# Mutations in a nanobody against a DUF7768 domain-containing protein

The target is a DUF7768 domain-containing protein from Bacillota.

Target sequence: MMKRVYVCAPLGGNIEENLKKVKTYTAYALRCGTAPVVPHFYAECLDDNDPKDREIGLAAGMSLLWLCDEIWTFGDTVTDGMRAELKFCKNLNIRTRHITEKEIQNVLGGKTL

Starting nanobody, numbered sequentially along the chain: DVQLVESGGGLVQAGGSLRLSCAASGFIFSDADLYWGRQAPGKGREWVSDIIEIINNKYYASSVKGRFTISRDNAKNTLYLQMNNLKPEDTALYYCVKQDYLIGFPIRKVWGQGTQVTVSS

The predicted pose of the binder on its target:
């Protein structure tokens, strides 16, 4: 049975660069044999500068998070959105892991998308 | 009432060290999300460091990585920031921040009063 894994990574700030990194994280999760849930694309369908739209995107991601077997954190920063997701997982005892850059490189071998 | 009281700031020469403390009360400390931020004169607030216990990971702004160490003592209800090799650029009001949630959503932040760190060259 394939695990559903929620990808928890920065989006805000440099969105274009962060989405490129998210593609790499997604590729890592796929190569690990998981079904990654990547809510970052919802932000492309909404106005992330609008507080109401940001709230909608967070709520949608949280709804999908409840259905995941694990949450995997990526990157070297933690955002307010990531904190909320991790708090949600703590309250629901969803398994959490931090995935290091070394672990990604071990699986992808320097490959990108 | 939620209270966050920072201490340990002061005047220090470049290359020096300080240890900041944030004493917390009015909530269950071990369940709370707390982190360090700072605000330099005439600039916006900057996130500095976070510790996320459920993933056993610590985070640092690139400007402080390798020099600052965050830690948390749940028995003493205290968040710490050890600051080594301080630079004039580190001069700021340092404050701890508590993130509040409603039904899993981040709704507001509670800031402490802050402790001033001044690094002379």
């Amino acid at each position: 049975m394939m695990k559903r894994v929620y990808v928890c990574a920065p989006l805000g700030g440099n969105i274009e660069e962060n989405l490129k990194k998210v593609k790499t994280y997604t590729a890592y999760a796929l190569r690990c044999g998981t079904a990654p849930v990547v809510p970052h694309f919802y932000a492309e369908c909404l106005d992330d500068n609008d507080p109401k739209d940001r709230e909608i995107g967070l709520a949608a991601g949280m709804s999908l998070l409840w259905l995941c077997d694990e949450i995997w954190t990526f990157g070297d920063t933690v955002t307010d959105g990531m904190r909320a997701e991790l708090k949600f997982c703590k309250n629901l005892n969803i398994r959490t892991r931090h995935i290091t850059e070394k672990e990604i490189q071990n699986v992808l071998g320097g490959k990108t998308l | 009432d939620v209270q966050l009281v920072e201490s340990g700031g002061g005047l220090v020469q470049a290359g020096g060290s300080l240890r900041l403390s944030c004493a917390a009360s009015g909530f269950i400390f071990s369940d709370a999300d707390l982190y360090w931020g700072r605000q330099a004169p005439g600039k916006g607030r900057e996130w500095v460091s976070d510790i996320i216990e459920i993933i056993n990971n610590k985070y640092y702004a690139s400007s402080v990585k390798g020099r600052f160490t965050i830690s948390r003592d749940n028995a003493k209800n205290t968040l710490y920031l050890q600051m080594n090799n301080l630079k004039p650029e580190d001069t700021a009001l340092y404050y701890c921040v508590k993130q509040d949630y409603l039904i899993g959503f981040p709704i507001r932040k509670v800031w402490g009063q802050g402790t001033q760190v001044t690094v002379s060259s």

All structures and binding effects here are computed predictions, not experimental measurements.

## Y101L

Does Y101L, in CDR3, reduce the binder's affinity for the target? No, it greatly raises the predicted affinity.

Tyr101 rests against the target's helical residues Ala84 and Lys87, and leucine keeps both while reaching Phe88. Elsewhere, binder Gln99 gains hydrogen bonds to target Arg83 and the Asp80 backbone, and binder Asp33 meets Arg83, although binder Pro106 leaves Ala84. The smaller, branched side chain probably lets the loop settle against the helix. This mutant becomes the baseline.

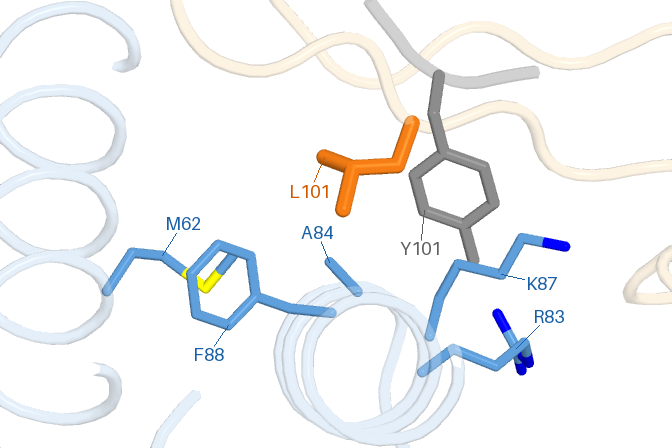
Y101L with target Met62, Arg83, Ala84, Lys87 and Phe88, showing the old side chain in gray, the new in orange and target residues in blue. In every panel, a dashed line is a polar contact in that particular model; the text counts only contacts that most of the models share.

## Y59N

Would the CDR2 mutant Y59N bind better or worse than the baseline? Far worse, according to the prediction.

Tyr59 lies along the target loop formed by Asp76, Thr77 and Val78. Asparagine is probably too short and polar to replace the ring's broad surface, but the mutant cannot be placed reliably, so its contacts are unknown. Tyr59 stays.

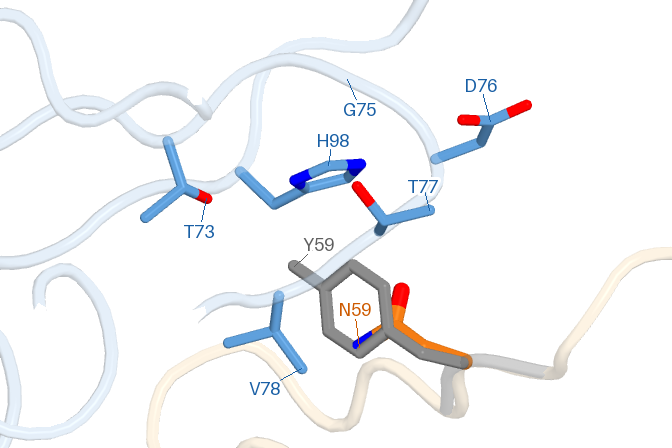
Y59N, laid onto the earlier design's pose, near target Asp76, Thr77 and Val78.

## N57R

Is N57R, in CDR2, bad news for binding? No, it is good news: predicted binding rises.

Asn57 touches His98 on a target strand. Arginine keeps that contact and adds a hydrogen bond to the same histidine, plausibly thanks to its longer reach. The gain comes even though binder Ile55 loses target Leu86 and binder Lys65 loses its salt bridge to target Asp76. The baseline is now Y101L/N57R.

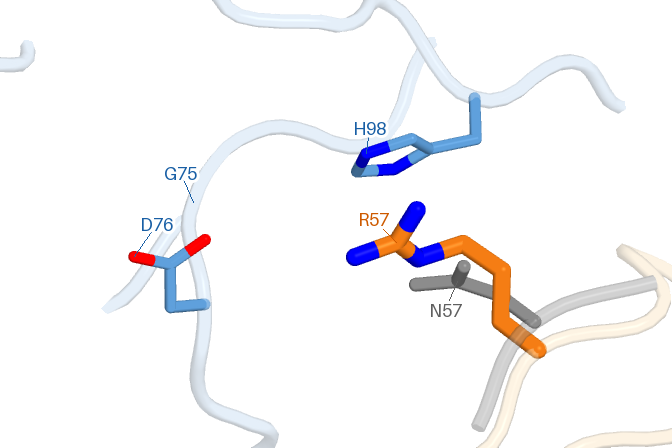
N57R beside target Gly75, Asp76 and His98.

## Y59R

What is the expected affinity change for Y59R? A large decrease.

The binder again gives up the ring that covers target Asp76, Thr77 and Val78. Arginine might seem a natural partner for the aspartate, but no dependable pose emerges to support that pairing. Together with Y59N, this suggests that the loop prefers a flat aromatic surface to polar groups alone. The baseline keeps tyrosine.

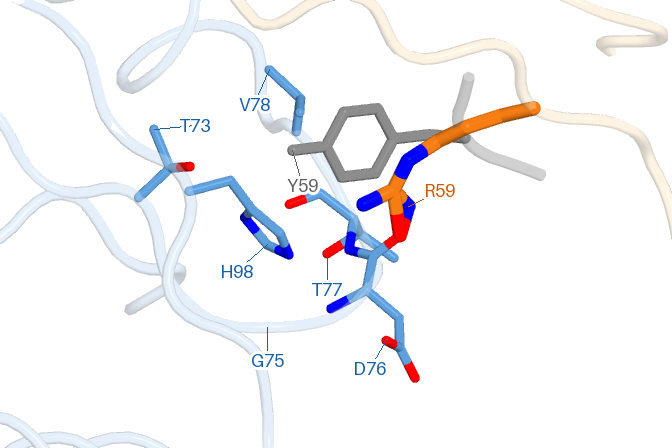
Y59R near target Asp76, Thr77 and Val78.

## Q99Y

Does Q99Y, in CDR3, reduce affinity? Yes, predicted affinity falls sharply.

Gln99 sits against target Asp80 and Arg83, hydrogen bonding to the former's backbone and to the latter. Tyrosine touches both but bonds to neither. Binder Leu101 also loses target Met62 and Phe88, and binder Ile107 loses target Leu58, so the ring seems to unsettle the surrounding loop too. Gln99 is retained.

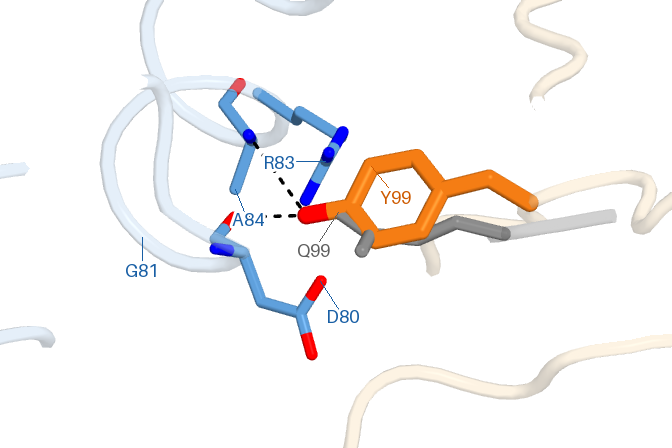
Q99Y with target Asp80, Gly81, Arg83 and Ala84.

## L101F

Would L101F bind better or worse than the baseline? It is predicted to bind much worse.

In the current baseline, Leu101 meets target Met62, Lys87 and Phe88. Phenylalanine lies against Arg83, Ala84 and Lys87 instead, leaving the hydrophobic partners behind. Binder Gln99 loses its hold on target Asp80. Binder Phe105 gains target Leu58 and Ala59, and binder Asp33 trades Arg83 for a salt bridge with Lys87, but these apparently do not compensate. Leucine stays.

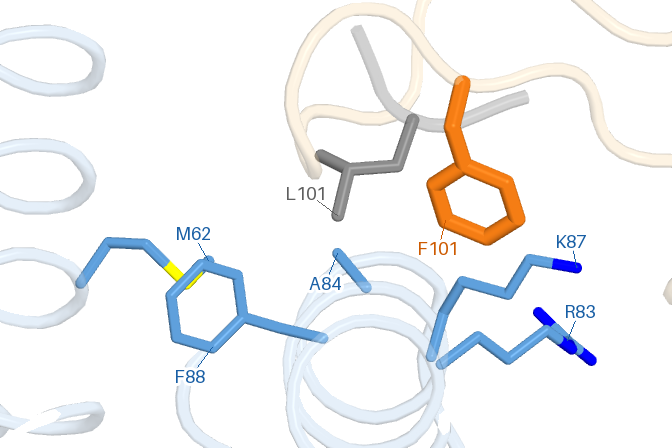
L101F among target Met62, Arg83, Ala84, Lys87 and Phe88.

## L101W

Is L101W bad news for binding? Yes, predicted binding suffers badly.

Tryptophan replaces the leucine that nestles among target Met62, Lys87 and Phe88, and the resulting pose is too uncertain to interpret. With tyrosine, phenylalanine and tryptophan all far behind leucine, the likely lesson is that this site accommodates aromatic rings poorly. The baseline is unchanged.

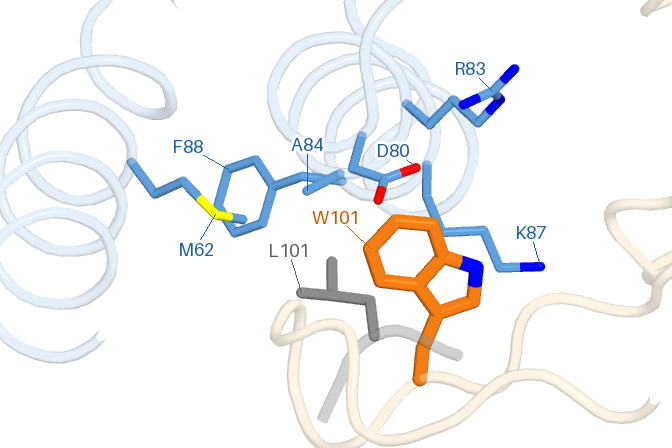
L101W with target Met62, Asp80, Arg83, Ala84, Lys87 and Phe88.

## I52W

What affinity change is expected for I52W, in CDR2? A steep decrease.

Ile52 contacts target Val78, whereas tryptophan reaches to Arg83, Leu86 and Lys87. Binder Trp47, Gln99 and Leu101 lose packing against target Val78, Asp80 and Met62, respectively, and binder Lys109 comes near the like-charged Arg83. Despite some gains, including a salt bridge from binder Arg57 to target Asp76, the bulky ring appears to disturb the wider fit. Ile52 is kept.

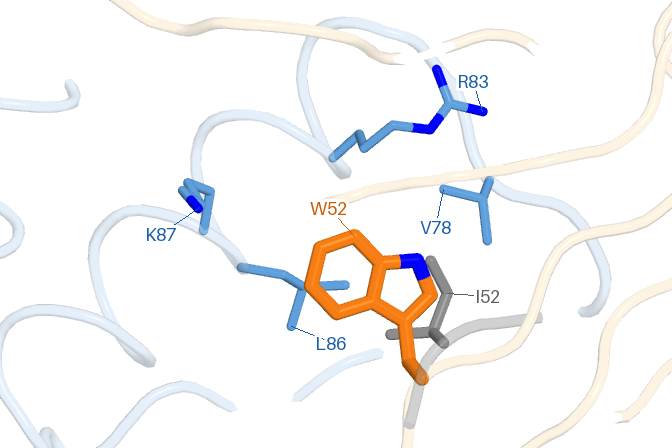
I52W with target Val78, Arg83, Leu86 and Lys87.

## Q99H

Does Q99H lower affinity? Yes, the computed loss is large.

Histidine stays against target Asp80 and Arg83 but, like tyrosine, lacks the hydrogen bonds that glutamine makes there. Binder Asp33, Ile54 and Leu101 also part from target Arg83, Leu86 and Met62, respectively. Polarity alone seems insufficient: glutamine's flexible amide probably reaches a geometry that neither ring can match. Glutamine remains.

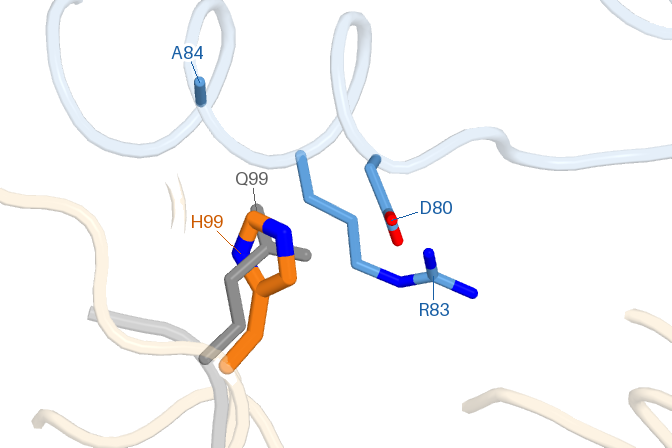
Q99H beside target Asp80, Arg83 and Ala84.

## D31N

Would the CDR1 mutant D31N bind better or worse than the baseline? Neither; predicted binding is about the same.

Both aspartate and asparagine hydrogen bond to target Lys87 through the binder's backbone. That bond does not require a particular side chain, which may explain why removing the charge matters so little. The mutation is not carried forward.

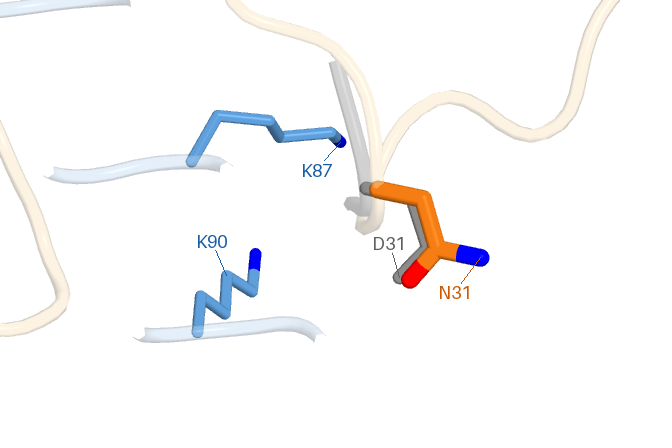
D31N near target Lys87 and Lys90.

## A32R

Does A32R, in CDR1, spell trouble for binding? Yes, modelled binding weakens greatly.

Ala32 only grazes target Lys87, and arginine merely brushes Lys87 and Lys90. Meanwhile, binder Leu101 loses target Phe88 and binder Ile107 loses target Ala84. A bulky positive group near these lysines may shift the binder, though such faint local contacts do not establish the cause. Alanine stays.

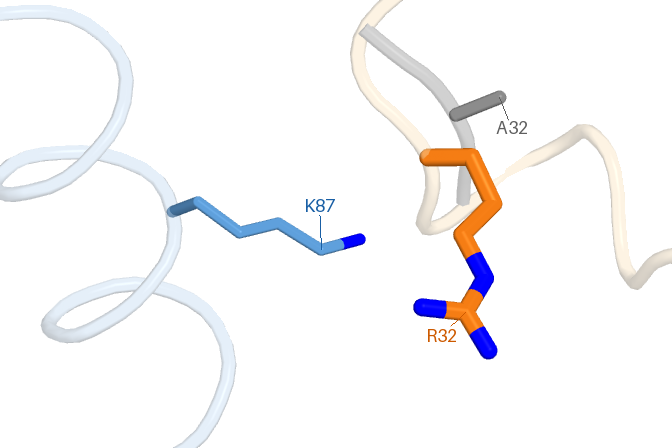
A32R beside target Lys87.

## D33E

What is the expected affinity change for D33E, in CDR1? None to speak of.

Asp33 leans on target Arg83. The longer glutamate keeps that contact, reaches Lys87 and forms a salt bridge with Lys90. The added contacts bring no clear benefit, perhaps because ordering a flexible charged chain and stripping away its water offsets the attraction. The baseline keeps Asp33.

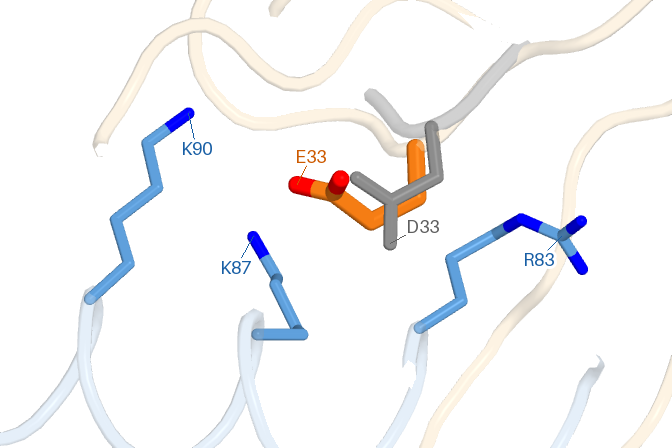
D33E with target Arg83, Lys87 and Lys90.

## P106K

Does P106K, in CDR3, reduce affinity? No, it raises the predicted affinity.

Pro106 rests against target Glu55, while lysine hardly reaches it, so a new salt bridge is not the explanation. Instead, the neighboring binder residue Phe105 gains contact with target Ala59, Met62 and Phe88. Removing proline's backbone constraint may let the loop present that ring to the hydrophobic patch. The baseline becomes Y101L/N57R/P106K.

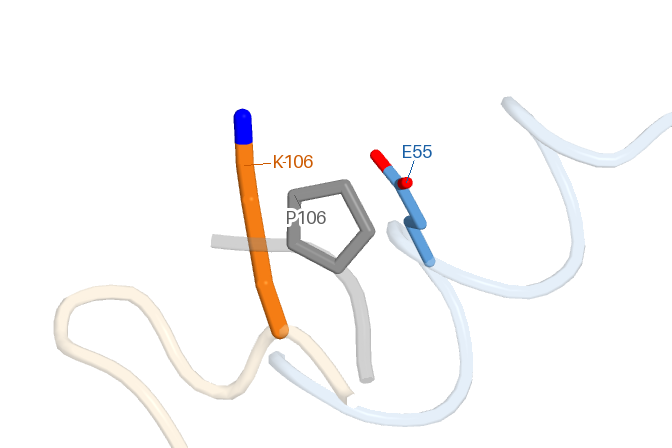
P106K near target Glu55.

## D33W

Would D33W bind better or worse than this baseline? Worse, the prediction says.

Tryptophan exchanges aspartate's contact with target Arg83 for Leu86 and Lys87, and binder Leu101 loses its own contact with Lys87. Since glutamate is tolerated here, an acidic side chain that stays beside Arg83 seems to suit this basic surface better than a large ring. Asp33 remains.

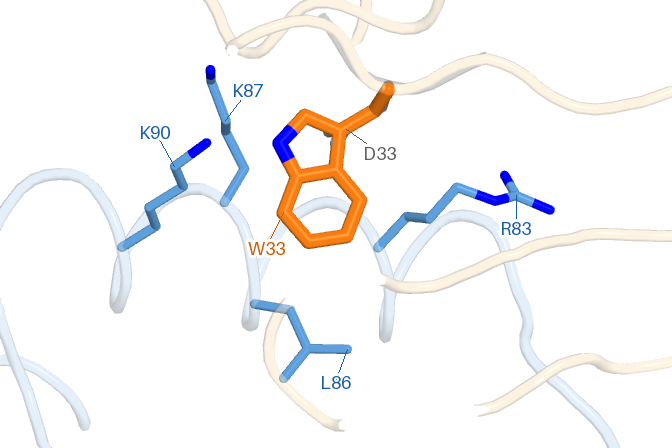
D33W with target Arg83, Leu86, Lys87 and Lys90.

## S30G

Is S30G, in CDR1, bad news for binding? No, the predicted effect is neutral.

Ser30 uses its backbone to hydrogen bond with target Lys90, and glycine does the same. As at binder position 31, the main chain appears to do the work. With no clear gain, the baseline retains serine.

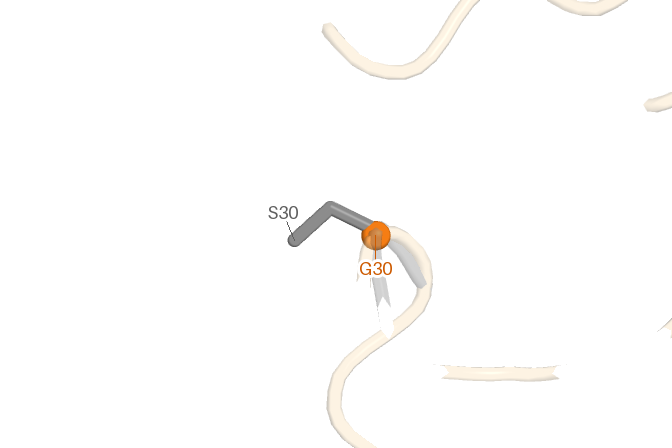
S30G, with no target residue close enough to be drawn.

## F105W

What affinity change is expected for F105W, in CDR3? Essentially none.

Tryptophan covers the same target residues as phenylalanine: Ala59, Met62 and Phe88. Binder Lys65 regains its salt bridge to target Asp76, while binder Leu101 loses Met62. The patch seems to accept either ring without rewarding the extra size, and Phe105 stays.

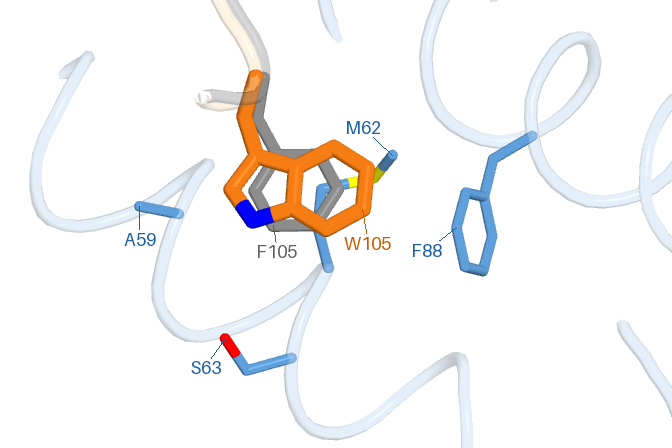
F105W with target Ala59, Met62, Ser63 and Phe88.

## I55R

Does I55R, in CDR2, reduce affinity? Yes, it lowers the computed affinity.

Ile55 fits against the target's strand residues Thr73, Thr96 and Arg97. Arginine replaces that packing with a hydrogen bond to the Thr96 backbone, and binder Ser30 loses its backbone bond to target Lys90. Compact nonpolar packing is probably worth more here than the new polar link. The mutation is set aside.

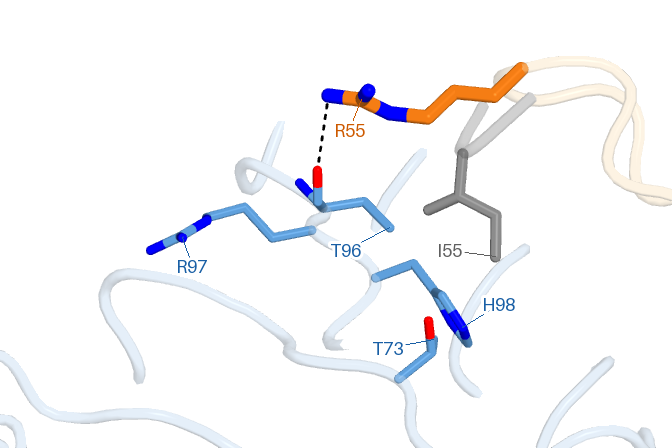
I55R with target Thr73, Thr96, Arg97 and His98.

## Y101L/N57R/P106K

The best design overall is Y101L/N57R/P106K. It is predicted to bind far better than the starting nanobody, and its interface is modelled with confidence.

Final sequence: DVQLVESGGGLVQAGGSLRLSCAASGFIFSDADLYWGRQAPGKGREWVSDIIEIINRKYYASSVKGRFTISRDNAKNTLYLQMNNLKPEDTALYYCVKQDLLIGFKIRKVWGQGTQVTVSS

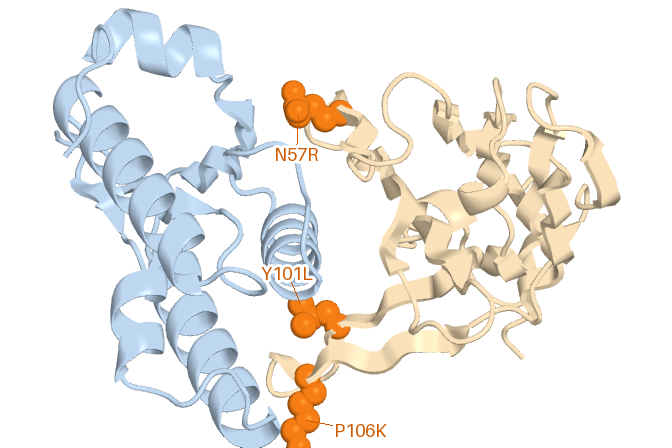
The whole final complex, with the target in pale blue, the binder in pale orange and the side chains of Y101L/N57R/P106K as orange spheres.

## What the predictions favor

Against the target's helices, the predictions favor hydrophobic CDR3 side chains of suitable shape. Binder position 101 prefers leucine for the surface around target Met62, Ala84, Lys87 and Phe88, while position 105 accepts phenylalanine or tryptophan. Binder Ile107 extends the packing to target Leu58. Lysine is preferred to proline at 106, apparently through its effect on the loop.

Target Asp80 and Arg83 call for well-placed polar partners. Binder Gln99 hydrogen bonds to both, while binder Lys109 and Asp50, neither varied here, supply their respective salt bridges. In CDR2, the favored residues are aromatic Tyr59 over the target's Asp76–Val78 loop, compact isoleucines at 52 and 55, and Arg57 bonding to target His98. In CDR1, positions 30 and 31 bond through the backbone and tolerate the small changes tried, and position 33 takes either acidic residue.

The predictions argue against rings at binder positions 99 and 101, tryptophan at 33 or 52, arginine at 32 or 55, and asparagine or arginine in place of Tyr59. They favor side chains that fit their own site while preserving their neighbors' contacts.